# Fitting a nanobody to the TRIM68 B30.2/SPRY domain

Let us begin with the surface our binder covered: a patch of loops and strands on the B30.2/SPRY domain of the human E3 ubiquitin-protein ligase TRIM68, where tyrosines and valines lay alongside charges of both signs.

Here is the target: LKTDCRVLGLREILKTYAADVRLDPDTAYSRLIVSEDRKRVHYGDTNQKLPDNPERFYRYNIVLGSQCISSGRHYWEVEVGDRSEWGLGVCKQNVDRKEVVYLSPHYGFWVIRLRKGNEYRAGTDEYPILSLPVPPRRVGIFVDYEAHDISFYNVTDCGSHIFTFPRYPFPGRLLPYFSPCYSIGTNNTAPLAICSL

And here is the starting binder, a 122-residue nanobody: EVQLVESGGGLVQPGGSLRLSCAASGFTLSKYIMSWVRQAPGKGLEWIGRISFSGKTKYNPSLESLVTISRDNSKNTLYLQMNSLRAEDTATYYCARVNPELGWDDDEFDYWGQGTTVTVSS

Structure prediction before any mutation:
């Protein structure tokens, strides 16, 4: 649904599909620190001594949610604050965790990101710049599995639409995707936080 | 070891055509976004265009009618077809791989070739 939320209270409708999303620390890159309640993640100063398990990301600063999406409609919100870099979205359950790839639907990722403090991009072949007149501090993510709909909303700008990926049949189960990106020596230190709805 | 080796440059008459090749080794070319860039003598770098991992192409609008980028996945080779060549197309031509870690920007490359020189003269 591409309708501006300000017109019809679309965000209130989306909140009826609220998902209880929790971070899965077993997927987290070794420098990422996941809070005890599994709702917050930030980039830490030191490598943690973590098991080298197959689900852990090796190269990207990524952590996944533990909820598998295989049907229905799901909505969650993430507080990004005034961070200068972040990435949010979903990925397929069986993405490559160990190798460098483009974070695109071709490789099983449906993500948007903020780069360089002011550059919003969607991870498609075209890698378009997204025009957001109000910088988001809170982002809404909506998945309608059967409709092949993955959409993003700027909660900070009254739920205005950010981006909807071109629709593809999903290749299997999806997981929520979070990247706090790199923080050392930057103003990118506040955690990404999954919001209570 | 990642390598990119351009070939096919040389002397060509104005109005002529030329196809440049870029042989890739150490990686699967079709999994990456690949670009062509050129540098005329005494000038800065000029982006020509790219081909994405999906096969879609994008070109510098000023060159769009003159160039075609393609690839042959069985040979792991990138091509640049140039037509209606002019003296101002005299340059060293490079292929380059777009860095997947830093984003899809056309000017963020992690590997370059050595270049192949095209001279257009009457």
């Amino acid at each position: 649904l591409k309708t501006d939320c300000r017109v019809l209270g679309l965000r209130e409708i989306l909140k009826t599909y609220a998902a209880d999303v929790r971070l899965d620390p077993d997927t987290a890159y070794s420098r990422l620190i996941v809070s005890e309640d599994r709702k917050r993640v930030h980039y830490g100063d030191t490598n943690q001594k973590l098991p080298d398990n197959p689900e852990r990301f090796y190269r990207y600063n990524i952590v996944l949610g533990s909820q598998c999406i295989s049907s229905g409609r799901h909505y969650w919100e993430v507080e990004v604050g005034d961070r200068s870099e972040w990435g949010l979205g979903v990925c397929k359950q069986n993405v490559d965790r160990k190798e460098v790839v483009y974070l695109s639907p071709h490789y099983g990722f449906w993500v948007i990101r903020l780069r360089k403090g002011n550059e919003y991009r969607a991870g498609t072949d075209e890698y378009p710049i997204l025009s957001l007149p109000v910088p988001p501090r809170r982002v809404g993510i909506f998945v309608d599995y059967e409709a092949h709909d993955i959409s993003f909303y700027n909660v900070t700008d009254c739920g205005s639409h950010i981006f909807t990926f071109p629709r593809y049949p999903f290749p299997g189960r999806l997981l929520p995707y979070f990247s706090p990106c790199y923080s050392i020596g930057t103003n990118n230190t506040a955690p990404l936080a999954i919001c209570s709805l | 070891e990642v390598q990119l080796v351009e070939s096919g440059g040389g002397l060509v008459q104005p109005g002529g055509s030329l196809r440049l090749s870029c042989a890739a080794s150490g990686f699967t070319l079709s999994k990456y976004i690949m670009s062509w860039v050129r540098q005329a003598p005494g000038k800065g770098l000029e982006w020509i265009g790219r081909i994405s991992f999906s096969g879609k192409t994008k070109y510098n609008p000023s060159l769009e009618s003159l160039v075609t980028i393609s690839r042959d996945n069985s040979k792991n080779t990138l091509y640049l077809q140039m037509n209606s060549l002019r003296a101002e197309d005299t340059a060293t031509y490079y292929c380059a791989r777009v860095n997947p870690e830093l984003g899809w920007d056309d000017d963020e490359f992690d590997y370059w070739g050595q270049g192949t020189t095209v001279t257009v003269s009457s």

Numbering runs sequentially along each chain, with no antibody scheme. Every structure and binding outcome I describe was computed, and none was measured. Each trial made replacements in the best binder so far, which I will call the parent sequence.

## 1. E101L

For the E101L variant, the predicted strength of binding persisted. In the binder's CDR3, Glu101 had rested against target Tyr60 and Val100, and leucine kept only the tyrosine. A hydrophobic side chain might seem better suited to such neighbors, but nearby contacts were both gained and lost. The replacement was not carried forward.

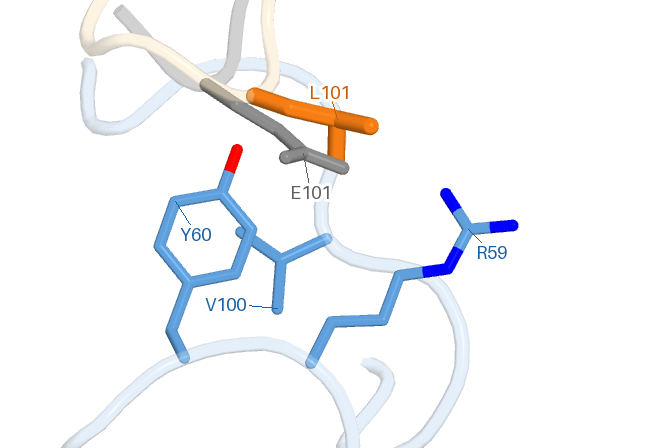
E101L near target Arg59, Tyr60 and Val100, with the old side chain gray, the new one orange and target residues blue. These views use one predicted model apiece and draw its polar contacts as dashes; the text goes by what most predictions agree on, which may be fewer bonds.

## 2. S52H, F53V and W104V

Engineered into the parent sequence, S52H, F53V and W104V loosened predicted binding. Binder Ser52 had hydrogen-bonded to target Asp125, while the rings of binder Phe53 and Trp104 both lay against target Tyr102 and Ser104. Valines probably covered too little of that surface, but without a reliable structure I cannot divide the blame.

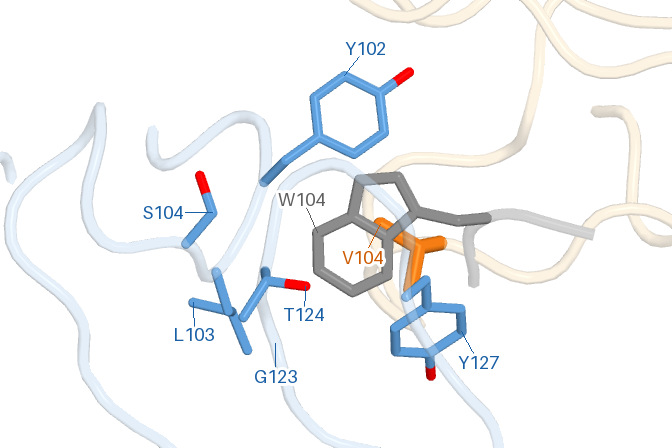
W104V with target Tyr102, Leu103, Ser104, Gly123 and Tyr127.

## 3. K31R, K56S, E101A and E108G

Put simply, K31R, K56S, E101A and E108G probably made the modelled binder stick less tightly. The set removed the charges behind salt bridges from binder Lys56 to target Glu126 and from binder Glu108 to target Arg115. That may have mattered, though the variant's placement was too uncertain to tell.

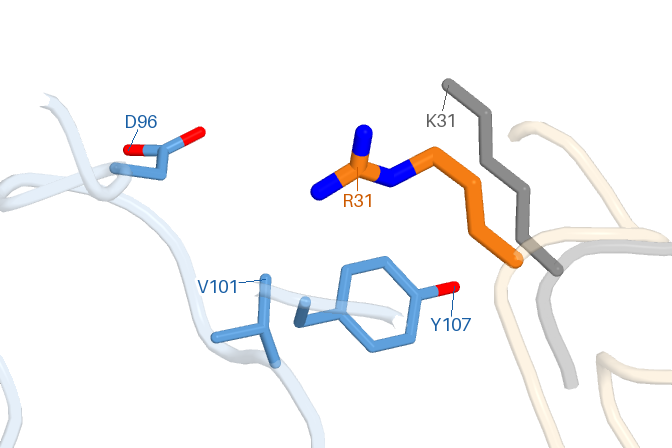
K31R with target Asp96, Val101 and Tyr107.

## 4. K31R, K56S, E101P and E108A

With K31R, K56S, E101P and E108A, the computed strength of binding shrank. The same bridging charges disappeared, and proline would also restrict the CDR3 backbone beside target Tyr60 and Val100. No dependable pose emerged to support either explanation.

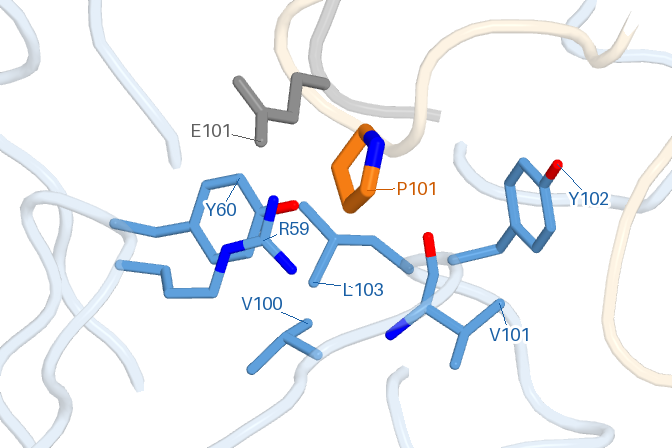
E101P with target Arg59, Tyr60 and Val100 through Leu103.

## 5. S52I, K56N and L102E

Introduced together, S52I, K56N and L102E preserved predicted binding. Binder Ile52 leaned on target Asp125 where serine had hydrogen-bonded, and binder Asn56 replaced the salt bridge to target Glu126 with a hydrogen bond. Binder Arg50 now paired with that glutamate, perhaps compensating. Binder Glu102 retained leucine's backbone bond to target Arg115. The parent sequence stayed unchanged.

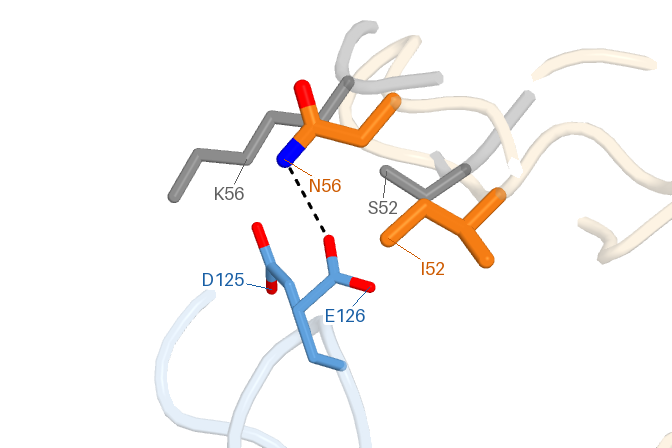
S52I and K56N beside target Asp125 and Glu126.

## 6. S52N, F53H, D105K and E108W

In the prediction, S52N, F53H, D105K and E108W made the binder hold less tightly. Binder Asp105 had paired with target Arg115, Lys116 and Arg121, so a lysine there plausibly met repulsion. But the binder also lost the charge of Glu108 and gained a more polar ring at 53, and the complex was too uncertain to separate these effects.

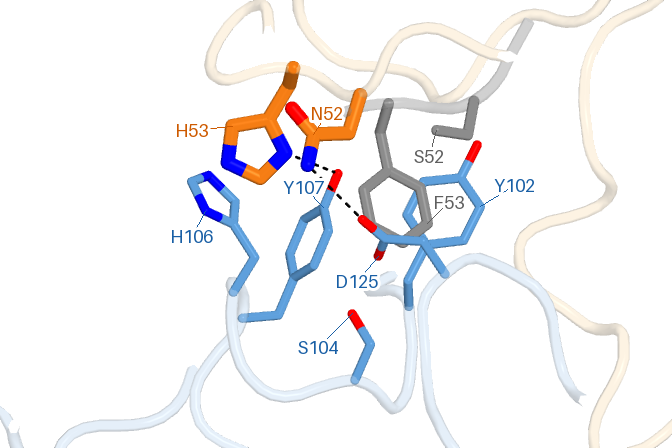
F53H and S52N with target Tyr102, Ser104, His106, Tyr107 and Asp125.

## 7. F53T

For the F53T variant, expected binding weakened. Here we can assign responsibility, since only one residue changed. In CDR2, Phe53 had nestled among target Tyr102, Ser104, His106, Tyr107 and Asp125. The new contacts could not be established, but small, polar threonine was probably a poor substitute in such aromatic company.

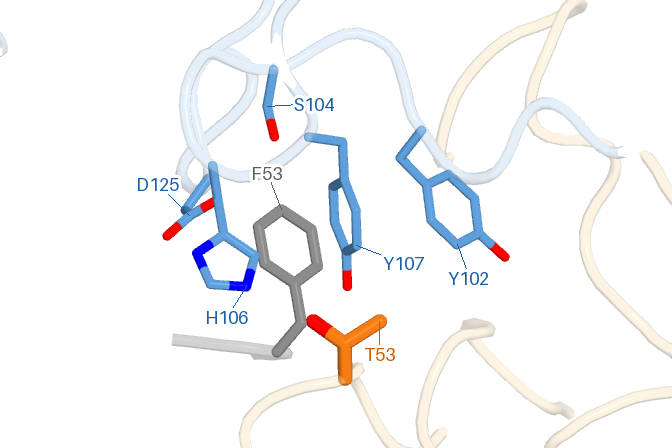
F53T with target Tyr102, Ser104, His106, Tyr107 and Asp125.

## 8. K31I, F53W, S54K and P100M

Built into the parent sequence, K31I, F53W, S54K and P100M loosened modelled binding. Tryptophan may have crowded the phenylalanine's site. The binder also gave up the Ser54 hydroxyl beside target Asp125 and the rigid Pro100 ring against target Val100 and Tyr102. The resulting pose was too doubtful to settle the cause.

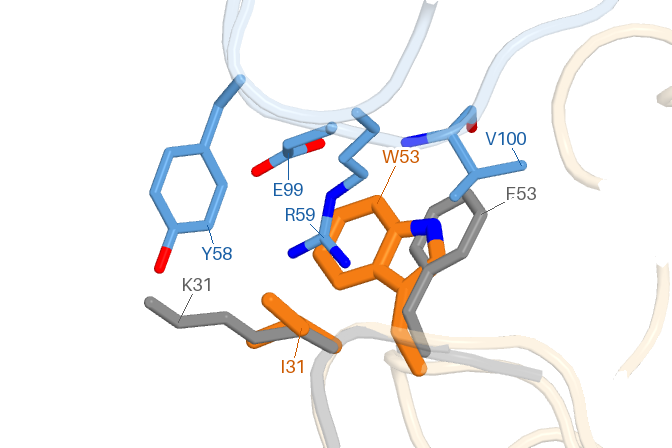
F53W and K31I, with the old binder laid onto the new pose, near target Tyr58, Arg59, Glu99 and Val100.

## 9. N99D, E101L, G103A and D105E

Put simply, N99D, E101L, G103A and D105E made the modelled binder stick more tightly, and this became the parent sequence. Where binder Gly103 had only grazed the target, alanine's methyl group offered more surface, and it met target Tyr102 and Tyr127. Binder Glu105 lay along target Arg115 and kept that salt bridge, losing aspartate's other bridges but also its closeness to the like-charged target Glu119.

Binder Trp104 left target Tyr102, gaining contact with target Arg113 and a backbone bond to target Arg121. Binder Leu101 touched target Tyr60 and Val100, while binder Asp99 found no lasting partner. I suspect CDR3 fitted better as a whole, so the credit stays with the set.

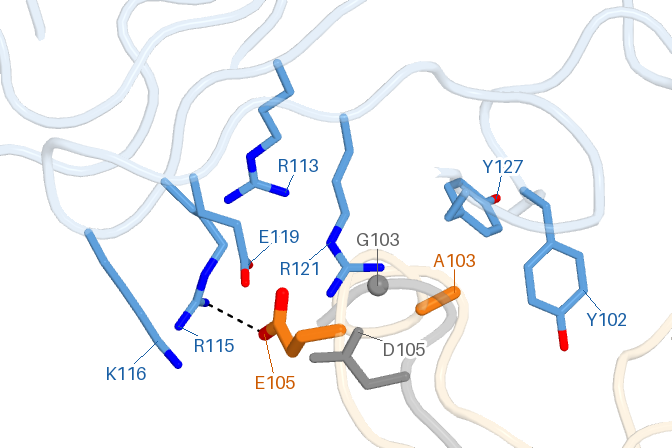
D105E and G103A with target Tyr102, Arg115, Glu119, Arg121 and Tyr127.

## 10. E108A

For the E108A variant, the predicted strength of binding grew, and the replacement was kept. By now binder Glu108 had lost its original bridge to target Arg115, and alanine made no consistent contact either. The contacts therefore did not explain the gain.

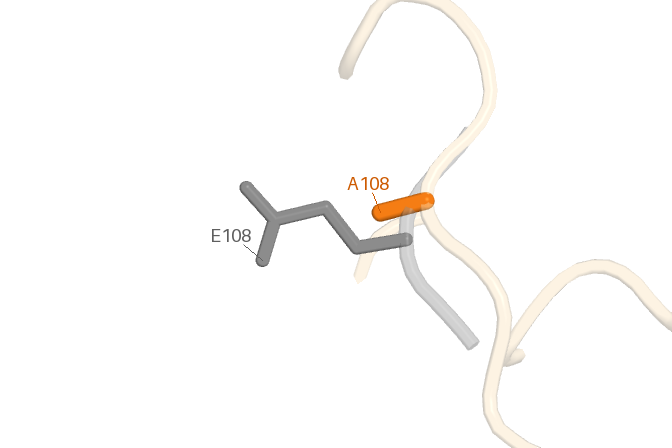
E108A, with no target residue close enough to be drawn.

## 11. K56T, L102R and F109Y

Engineered into the parent sequence, K56T, L102R and F109Y greatly tightened predicted binding, and all were carried forward. Binder Lys56 had by this stage only brushed target Asp125 and Glu126, whereas threonine hydrogen-bonded to the aspartate. A short hydroxyl side chain suits a nearby carboxylate, so it is tempting to credit that bond. Yet binder Arg102 and Tyr109, which like their predecessors made no stable contact, could have helped indirectly.

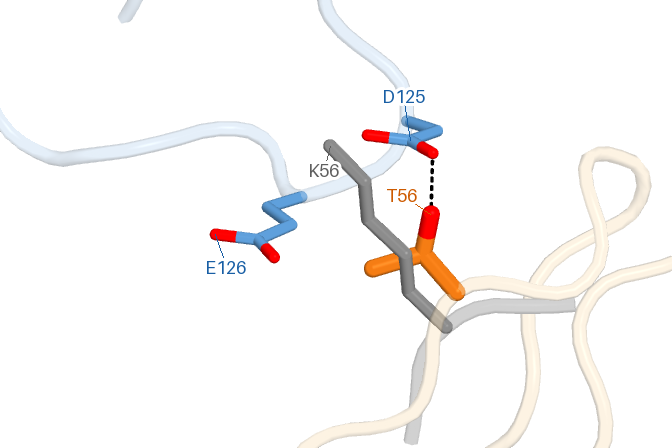
K56T beside target Asp125 and Glu126.

## 12. F53L

Quite simply, F53L made the modelled binder stick less tightly. Leucine kept most of phenylalanine's neighbors but lost target Ser104. Around it, binder Ser52 and Thr56 lost their hydrogen bonds to target Asp125, although binder Ser54 gained a backbone bond there. Hydrophobicity alone was apparently insufficient, and the flat ring may have helped position the rest of CDR2.

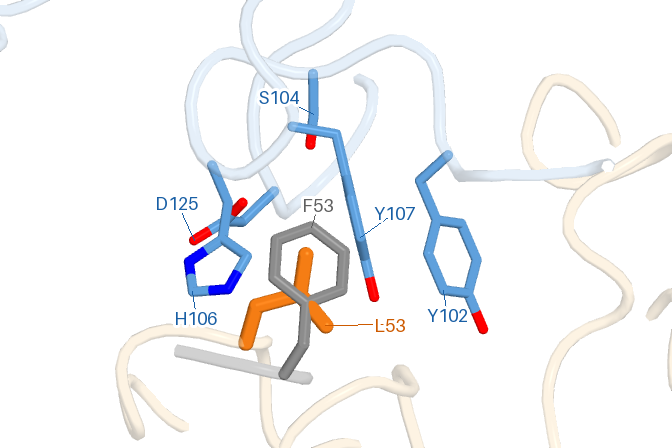
F53L with target Tyr102, Ser104, His106, Tyr107 and Asp125.

## 13. W104F

With W104F, the computed strength of binding held about steady. The smaller ring no longer reached target Val111 and Ala122, but still lay against target Leu103, Arg113, Arg121, Gly123 and Tyr127, with the backbone bond intact. Phenylalanine seemed to cover enough of this surface, though the parent sequence kept tryptophan.

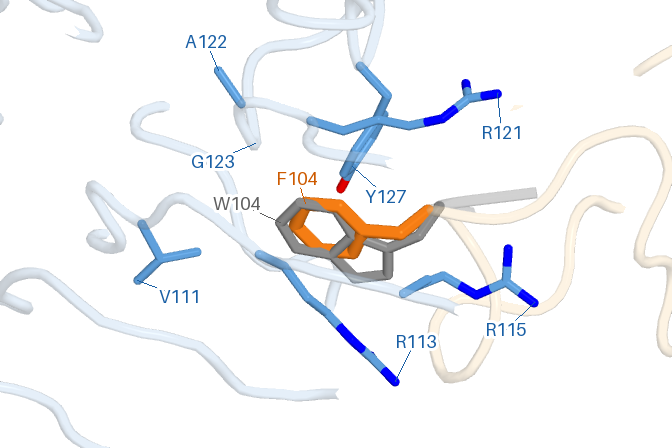
W104F with target Val111, Arg113, Arg121, Ala122, Gly123 and Tyr127.

## 14. S54Y, P100M, L101F and E105G

Added to the parent sequence, S54Y, P100M, L101F and E105G sharply loosened predicted binding. Larger side chains replaced those facing target Asp125, Val100 and Tyr60, and glycine removed the charge paired with target Arg115. Crowding and a floppier CDR3 were both plausible, but no trustworthy structure was available to check.

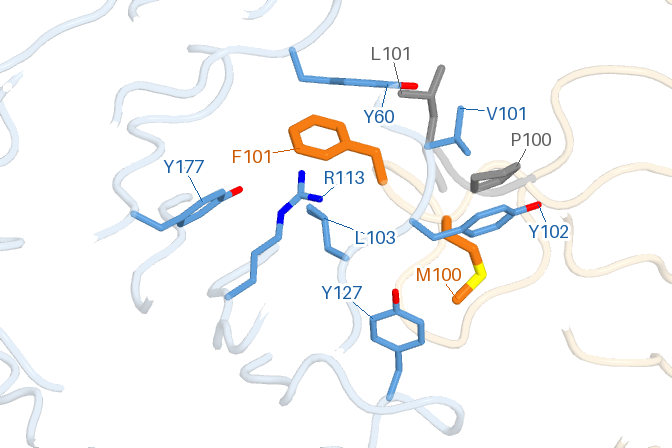
L101F and P100M with target Tyr60, Val101, Tyr102 and Leu103.

## 15. K31F, P100K and W104I

Together, K31F, P100K and W104I made the modelled binder stick far less tightly. Binder Pro100 had fitted against target Val100, Val101 and Tyr102, an unwelcoming place for a charge, and isoleucine lacked the flat face of binder Trp104. Binder Lys31 had made a backbone bond to target Tyr107. With the new arrangement uncertain, any of the replacements could have contributed.

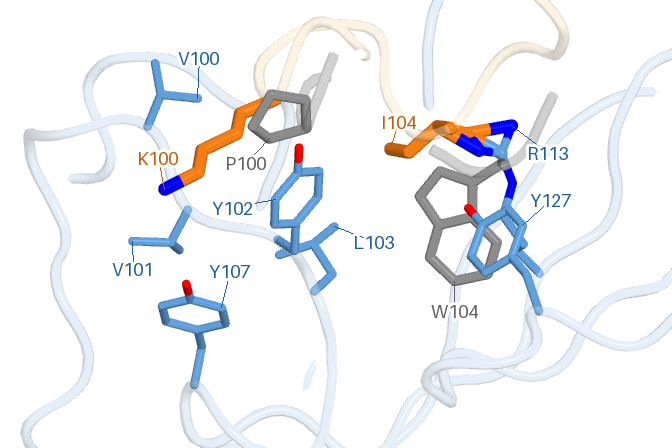
W104I and P100K with target Val100 through Leu103, Arg113 and Tyr127.

## 16. K31R, T56S and E105D

For the variant carrying K31R, T56S and E105D, predicted binding weakened. Each replacement was conservative: binder Arg31 added packing against target Tyr107, and binder Asp105 still bridged to target Arg115, although it no longer lay along it. Binder Ser56 bonded to target Glu126 instead of Asp125. Perhaps those small shifts outweighed the added contacts, but none was tested alone.

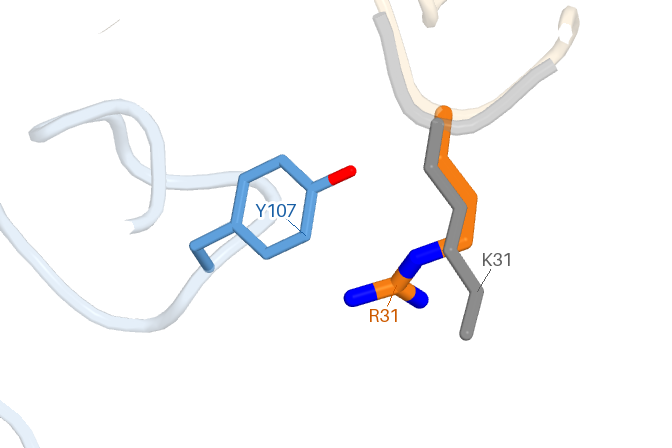
K31R beside target Tyr107.

## What this target wants from a binder

The overall best came from trial 11 and was predicted to bind far better than the start. It carried K56T, N99D, E101L, L102R, G103A, D105E, E108A and F109Y.

Here is its sequence: EVQLVESGGGLVQPGGSLRLSCAASGFTLSKYIMSWVRQAPGKGLEWIGRISFSGTTKYNPSLESLVTISRDNSKNTLYLQMNSLRAEDTATYYCARVDPLRAWEDDAYDYWGQGTTVTVSS

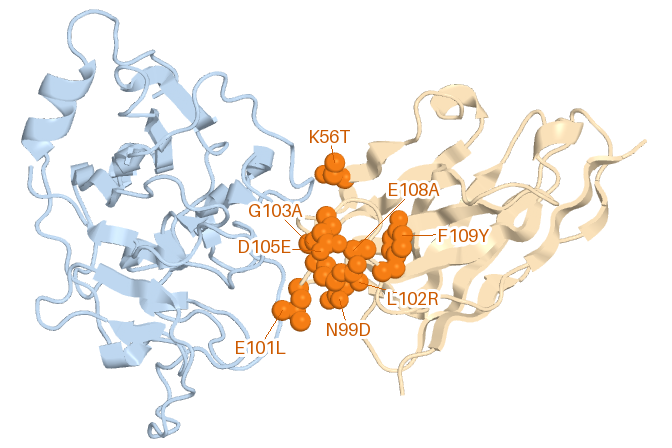
The whole final complex, with the target pale blue, the binder pale orange and side chains that differ from the start as orange spheres.

So what should you take away? The predictions favored phenylalanine at binder position 53, among the target's aromatic loop residues, and an aromatic ring at 104, where tryptophan and phenylalanine served about equally. Target Tyr102 was held by backbone bonds from binder Ile33 and Val98, with binder Tyr32 alongside.

The favored binder also offered target Asp125 small hydroxyl side chains at 52, 54 and 56, although isoleucine at 52 was tolerated in one combination. Its CDR3 placed nonpolar Pro100, Leu101 and Ala103 against the target's valines and tyrosines, while its acidic Glu105 and Asp106 met target Arg115 and Arg121. Away from direct contact, alanine was preferred to glutamate at binder position 108.

The predictions argued most clearly against threonine or leucine at binder position 53. More tentatively, because these replacements came in groups, they discouraged removing the ring at 104, replacing the proline at 100, and removing or reversing the negative charge at 105.